Biochemist: The target is a response regulator receiver protein from Cytophagales: MADDTRSIWLVDDDEDDLHLIQAAFFRAAPDLAIKALQDGDEVLAQLLSSPELPSLIMLDLNMTRTGGFQVLEAVRSDERYRQLPIVVLTTSTNPADQSRSKSLGASDFYSKPDHFDALTQLCKQLVRHWLSKQVD

The starting nanobody is: QVQLAETGGGLVQPGGARTLSCAASESISKIYVMGWYRQAPGKPRELVAEITLKGSTSYGDSLKGRFTISRDNAANTVNLQMNNLAPEDTALYYCNAIGQEDGIFKLYWGQGTQVTVSS

Computed backbone of the complex, before any changes:
């Protein structure tokens, strides 16, 4: 384990969106460790095999094999991960999706921004909120 | 080895126009975002314009619609059309890209091209 434990997992089956979100986090925090998963059903297995937890999981809802609600429910059903920050980042603007995400234990919910600058600003906000340490 | 090659800088009169161009090296396997930043003396570097692989654009707040960015994904080239230039646009303009080399995300900066608007 590195002394800097700042890491984020990105879970999204749209390769272009995944890469753009990676690019936005890279611009926001270039030293941040990022793990990209294109398949939602691998998330729990990857958590179980990982020597350290991520500081944050960014989770898309609309994935073809295992949707984000299923991933969220599976991860939260394991007591080891009940406090793990999971933030939904999805194309949905539906309030019902936001409410369901929260009831399943999502830490926050965002609709994907239309522009890269807006995505970068969101990533800076998420880094500040979820990965900030007192001494930085 | 030059990874981002900028052209188009120089001296221009107020009200004039310029096109900056930036070509990315073929060694960069995929470029997700390309664009331009600028830095005037004594000021922090600021976003001018950027464009994603999907064509989505972002512009700095102070440009008031005077600048247009375009991208040729096949040529890995980005162009910045600057119109109605004013002395406050005088700056060193840097091409910027986020892409991958050998599966690793990297941030690329050009050496910069100077645009000087005579006062």
């Amino acid at each position: 384990m590195a002394d800097d434990t700042r890491s984020i997992w990105l879970v999204d089956d749209d390769e272009d969106d995944l890469h753009l979100i990676q690019a936005a986090f890279f611009r926001a925090a270039p030293d941040l460790a990022i793990k990209a998963l294109q398949d939602g059903d691998e998330v729990l297995a990857q958590l179980l095999s990982s020597p350290e937890l991520p500081s944050l999981i960014m989770l898309d809802l609309n994935m073809t094999r295992t949707g984000g609600f299923q991933v969220l429910e599976a991860v939260r059903s394991d007591e080891r991960y009940r406090q793990l920050p999971i933030v939904v980042l999805t194309t949905s603007t539906n309030p019902a999706d936001q409410s369901r995400s929260k009831s399943l234990g999502a830490s926050d919910f965002y609709s994907k921004p239309d522009h890269f600058d807006a995505l970068t600003q969101l990533c800076k906000q998420l880094v500040r909120h979820w990965l900030s340490k007192q001494v930085d | 080895q030059v990874q981002l090659a900028e052209t188009g800088g120089g001296l221009v009169q107020p009200g004039g126009a310029r096109t900056l161009s930036c070509a990315a090296s073929e060694s960069i396997s995929k470029i997700y975002v390309m664009g331009w930043y600028r830095q005037a003396p004594g000021k922090p570097r600021e976003l001018v314009a950027e464009i994603t692989l999907k064509g989505s654009t972002s512009y700095g707040d102070s440009l008031k619609g005077r600048f247009t960015i375009s991208r040729d994904n096949a040529a890995n080239t980005v162009n910045l059309q600057m119109n109605n230039l004013a002395p406050e646009d005088t700056a060193l303009y840097y091409c910027n890209a986020i892409g991958q080399e050998d599966g690793i995300f990297k941030l690329y900066w050009g050496q910069g091209t100077q645009v000087t608007v005579s006062s």

Where do they meet?

Structural biologist: On a mostly helical target surface. Numbering each chain sequentially, the nanobody's CDR1 touches target His19, and CDR3 lies along the helix from His19 to Arg27. CDR2 reaches Asp16, Asp17, Leu20, Arg27 and the stretch from Asp114 to Asp117. All structures and binding effects here are computed, not measured.

Biochemist: In the first round, the nanobody's lysine 106 goes to arginine. This CDR3 lysine only grazes target Phe26. What is the verdict?

Structural biologist: Neutral in the prediction, so the starting design remains the parent, our best so far. Arginine also just brushes Phe26, while nanobody Ser58 and Leu107 lose some packing.

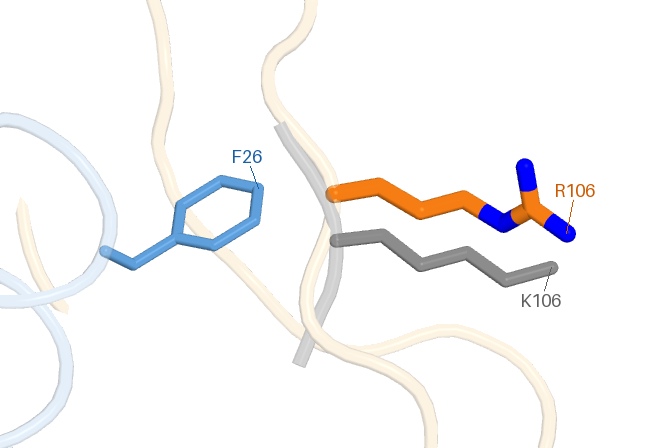
Lysine 106 to arginine near target Phe26, with the old side chain gray, the new one orange and target residues blue. Throughout, dashed lines are the polar contacts of just the one model drawn; the discussion ignores those that don't recur across predictions.

Biochemist: Lysine 54 to threonine, in CDR2. The lysine packs against target Asp16 and Leu20 and forms a salt bridge with Asp17. Does the variant retain less affinity?

Structural biologist: No, about the same is predicted, and the parent stays. Threonine keeps only the Asp16 contact, so that salt bridge seems dispensable.

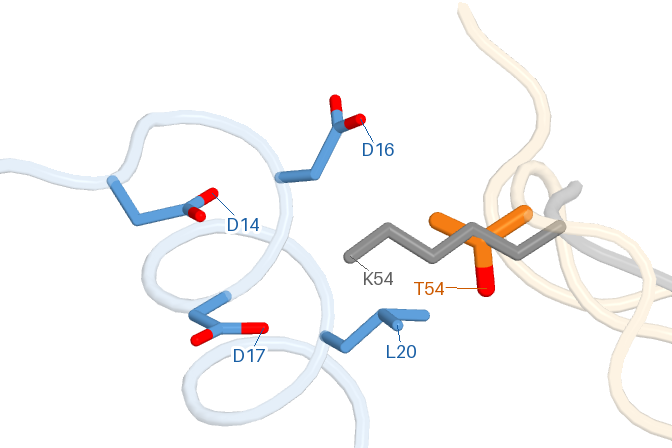
Lysine 54 to threonine, with target Asp14, Asp16, Asp17 and Leu20.

Biochemist: Asparagine 96 to leucine, at a CDR3 position that hardly reaches target Arg27. How does this variant bind?

Structural biologist: Far more weakly in the model, with no reliable placement on the target, so it is dropped. Such a faint contact doesn't explain that; perhaps asparagine supports the loop's shape.

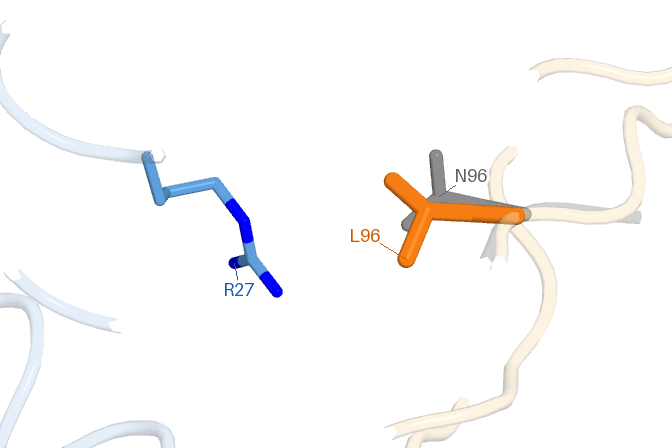
Asparagine 96 to leucine, beside target Arg27.

Biochemist: Glutamate 50 to alanine. This CDR2 glutamate forms a salt bridge with target Arg27 and rests against Phe116. Your verdict?

Structural biologist: Predicted to be severely detrimental, and discarded. No convincing complex emerges. Alanine has neither charge nor reach, which suggests the pairing with Arg27 anchors the nanobody.

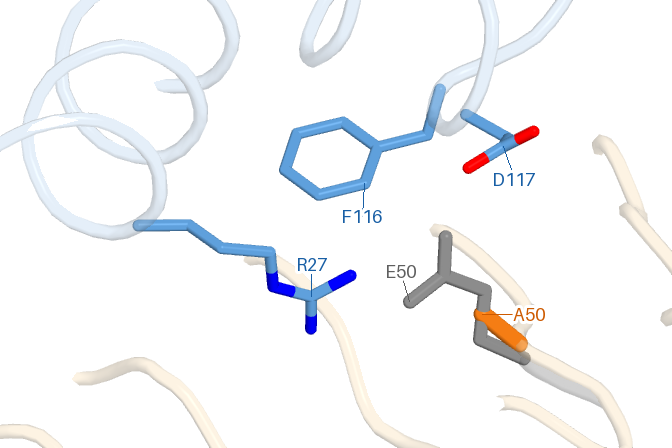
Glutamate 50 to alanine, laid onto the parent's pose, with target Arg27, Phe116 and Asp117.

Biochemist: Now glutamate 50 to methionine, lysine 54 to arginine and phenylalanine 105 to asparagine together. That CDR3 phenylalanine lies against target His19, Gln22 and Ala23. Is less affinity retained?

Structural biologist: Yes, far less is expected, and the parent stands. The binding arrangement is again uncertain. Losing the charge at 50 could be enough, but the three effects can't be separated.

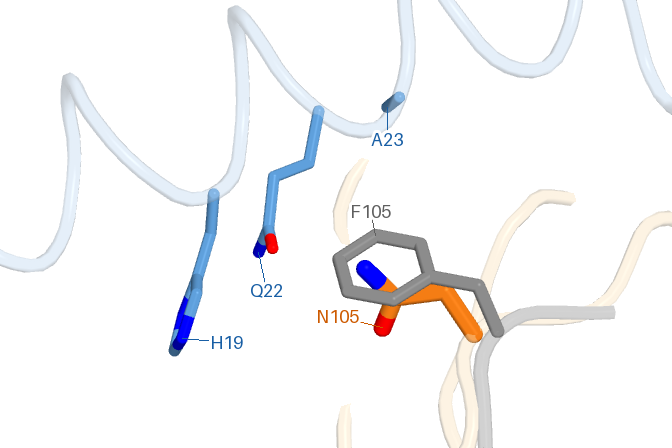
Phenylalanine 105 to asparagine, laid onto the parent's pose, with target His19, Gln22 and Ala23.

Biochemist: Tyrosine 32 to phenylalanine, in CDR1. Tyrosine packs against target His19 and hydrogen-bonds to it. How does binding compare?

Structural biologist: It is predicted to be tighter, and this becomes the parent. The hydrogen bond goes, but the ring keeps His19 and adds Ala23. A plain hydrophobic ring probably suits this spot better, since a hydroxyl is costly to strip of water.

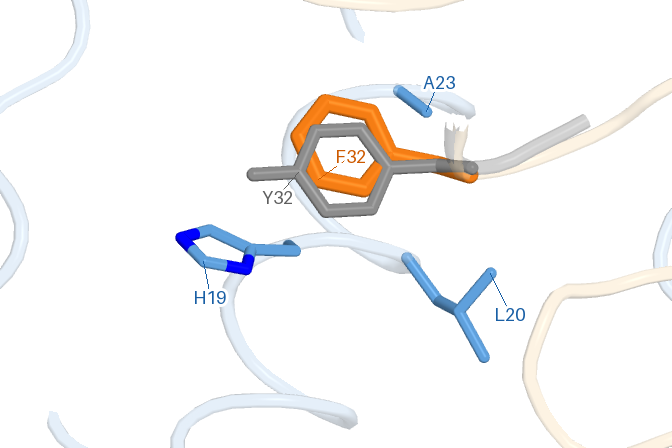
Tyrosine 32 to phenylalanine, with target His19, Leu20 and Ala23.

Biochemist: What about leucine 53 to isoleucine, where the CDR2 leucine leans on target Asp16?

Structural biologist: Beneficial in the model, so it joins Phe32 in the parent. Isoleucine leaves Asp16 and only skims Leu20. The contacts offer little explanation, though moving a greasy group away from a carboxylate may help.

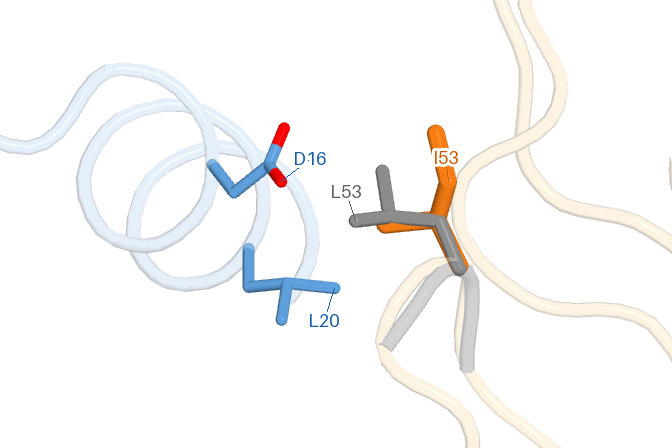
Leucine 53 to isoleucine, with target Asp16 and Leu20.

Biochemist: Next come lysine 30 to arginine, phenylalanine 105 to tyrosine and lysine 106 to arginine. Lys30, in CDR1, grazes target His19, and Lys106 grazes Phe26. Phe105 now covers Gln22, Ala23 and Phe26. Does affinity fall?

Structural biologist: No, the computed affinity is similar, so none is kept. Arg30 forms salt bridges with target Glu15 and Asp16 and a hydrogen bond with His19. Tyr105 preserves the packing and hydrogen-bonds to His19 and Gln22, while Arg106 stays marginal. The new polar bonds may merely replace bonds to water.

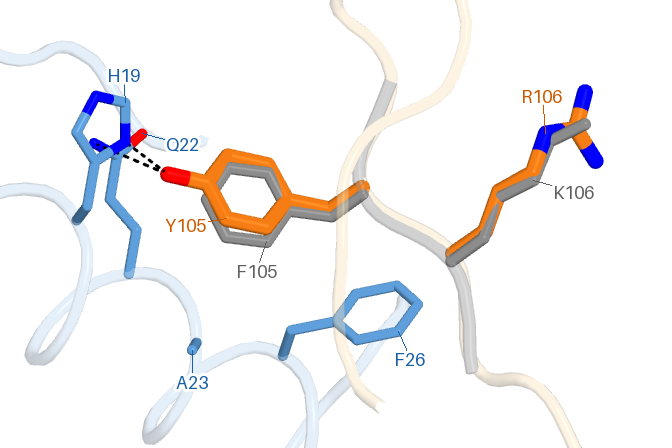
Phenylalanine 105 to tyrosine and lysine 106 to arginine, with target His19, Gln22, Ala23 and Phe26.

Biochemist: And lysine 30 to arginine alone, starting from that light touch on target His19?

Structural biologist: It is modelled to bind much as the parent does, and isn't adopted. Arginine forms a salt bridge with target Asp16, probably too exposed to add much.

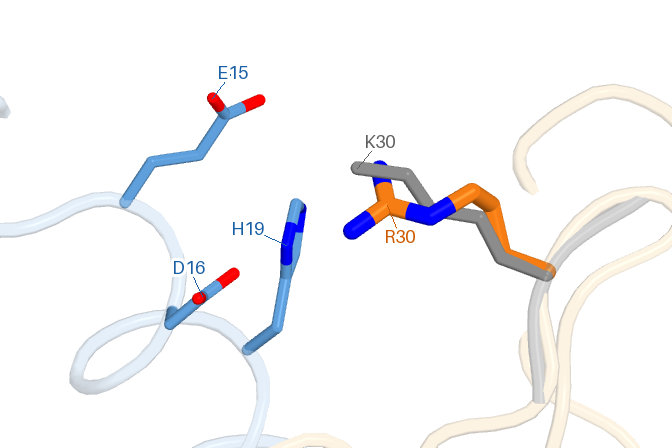
Lysine 30 to arginine, with target Glu15, Asp16 and His19.

Biochemist: Now lysine 30 to arginine with threonine 57 to alanine and serine 58 to asparagine, both in CDR2. In this parent, Thr57 is in faint contact with target His115, and Ser58 with His115, Phe116 and Asp117. The verdict?

Structural biologist: Predicted beneficial, and all three enter the parent. Ala57's backbone hydrogen-bonds to His115. Asn58 packs against His115 and Asp117, and hydrogen-bonds to both the backbone and side chain of Asp117. Arg30 only brushes the target and was neutral alone, so the CDR2 pair is the likelier source, though neither is isolated.

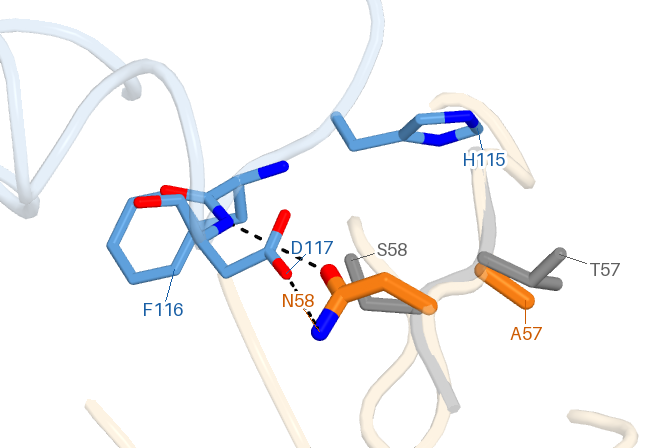
Serine 58 to asparagine and threonine 57 to alanine, with target His115, Phe116 and Asp117.

Biochemist: Leucine 107 to glutamate, in CDR3. Leucine sits against target Phe26. Is there less affinity afterwards?

Structural biologist: No, about as much is predicted, and the parent is unchanged. Glutamate forms a salt bridge with target Arg27, and nanobody Asn96 gains a hydrogen bond there. But both residue 107 and Ile98 lose their packing on Phe26, so the trade seems even.

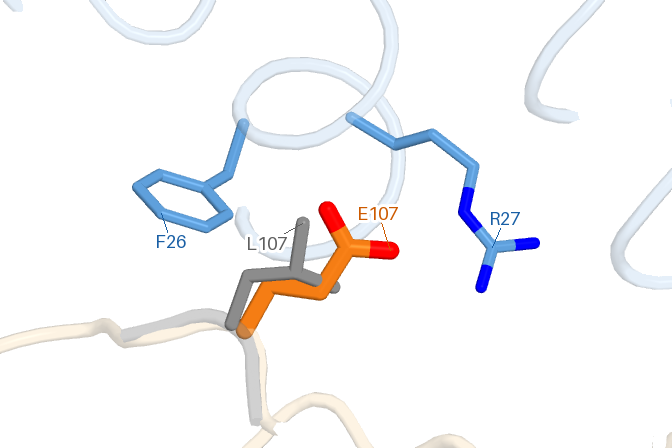
Leucine 107 to glutamate, with target Phe26 and Arg27.

Biochemist: Glutamine 100 to leucine, at a CDR3 position without lasting target contact. How does that bind?

Structural biologist: Like the parent in the model, so glutamine stays. Leucine finds no steady partner either. Nanobody Arg30 picks up target Asp16, without evident benefit.

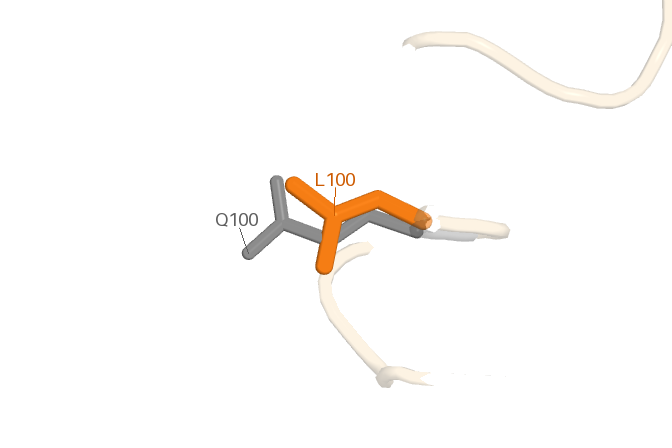
Glutamine 100 to leucine, with no target residue close enough to draw.

Biochemist: Phenylalanine 32 to valine, where the ring rests on target His19. What's the verdict?

Structural biologist: Detrimental by prediction, so phenylalanine is kept. Valine touches more target residues, namely His19, Leu20 and Ala23, but presumably can't match a broad, flat ring against the histidine.

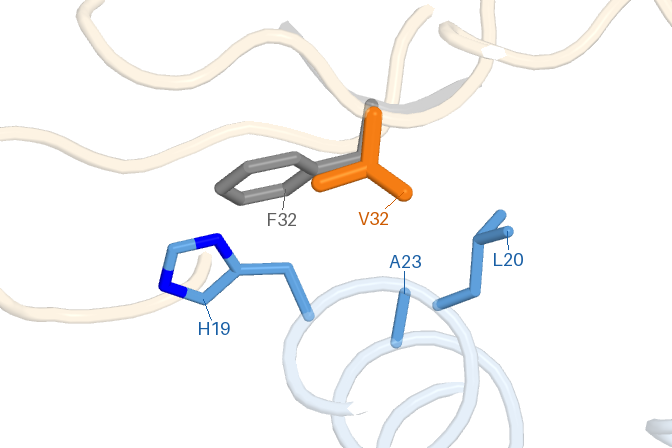
Phenylalanine 32 to valine, with target His19, Leu20 and Ala23.

Biochemist: Phenylalanine 105 to isoleucine, replacing the ring over target Gln22, Ala23 and Phe26. Does it hold less affinity?

Structural biologist: Yes, far less is predicted, and it is set aside. Isoleucine keeps Gln22 and Phe26 but loses Ala23. Nanobody Asn58 and Ile98 also lose packing on target His115 and Phe116, respectively. Since tyrosine was tolerated in combination, an aromatic ring seems needed to span this helix face.

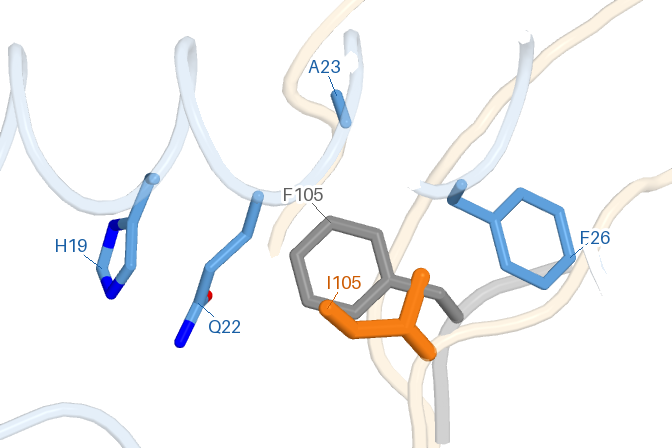
Phenylalanine 105 to isoleucine, with target His19, Gln22, Ala23 and Phe26.

Biochemist: How does lysine 106 to arginine bind on the current parent, where lysine still just skims target Phe26?

Structural biologist: About equally in the prediction, so lysine remains. Arginine is no more engaged, and nanobody Arg30's salt bridge to target Asp16 reappears without apparent gain.

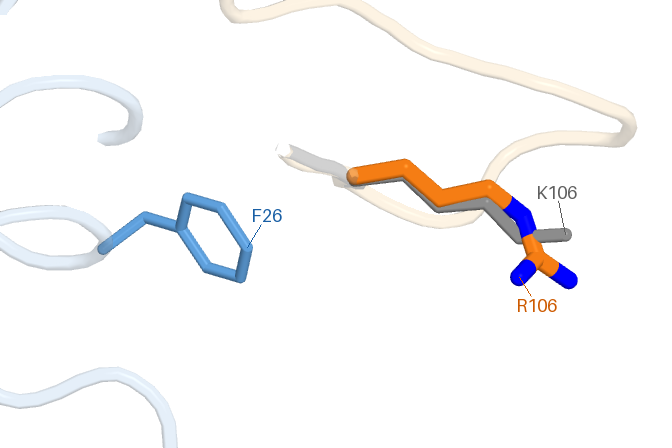
Lysine 106 to arginine on the current parent, near target Phe26.

Biochemist: Which design is best overall?

Structural biologist: The one carrying Arg30, Phe32, Ile53, Ala57 and Asn58. It has a confidently modelled interface and is predicted to bind far better than the start. Its sequence is: QVQLAETGGGLVQPGGARTLSCAASESISRIFVMGWYRQAPGKPRELVAEITIKGSANYGDSLKGRFTISRDNAANTVNLQMNNLAPEDTALYYCNAIGQEDGIFKLYWGQGTQVTVSS

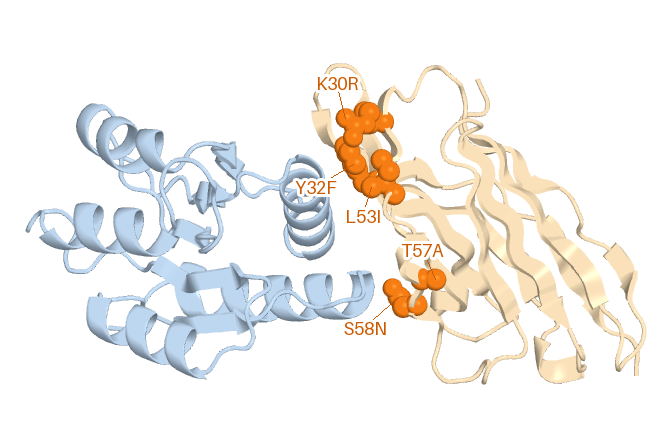
The final complex, with the target pale blue, the nanobody pale orange and the side chains that differ from the start as orange spheres.

Biochemist: So what does this target want from a binder?

Structural biologist: The predictions favor glutamate at nanobody position 50 facing target Arg27, phenylalanine at 32 against His19, and an aromatic ring at 105 across Gln22, Ala23 and Phe26. Nanobody Val33, Thr52 and Ile98 pack around target Phe116, though none was varied. Isoleucine is preferred to leucine at 53, and Ala57 with Asn58 appears to suit hydrogen bonding along target His115 to Asp117.

Positions 30, 54, 100, 106 and 107 tolerate the individual mutations tried, and extra peripheral salt bridges bring no clear predicted gain. The modelling argues against removing the charge at 50, replacing either ring with a branched aliphatic side chain, or putting leucine in place of Asn96.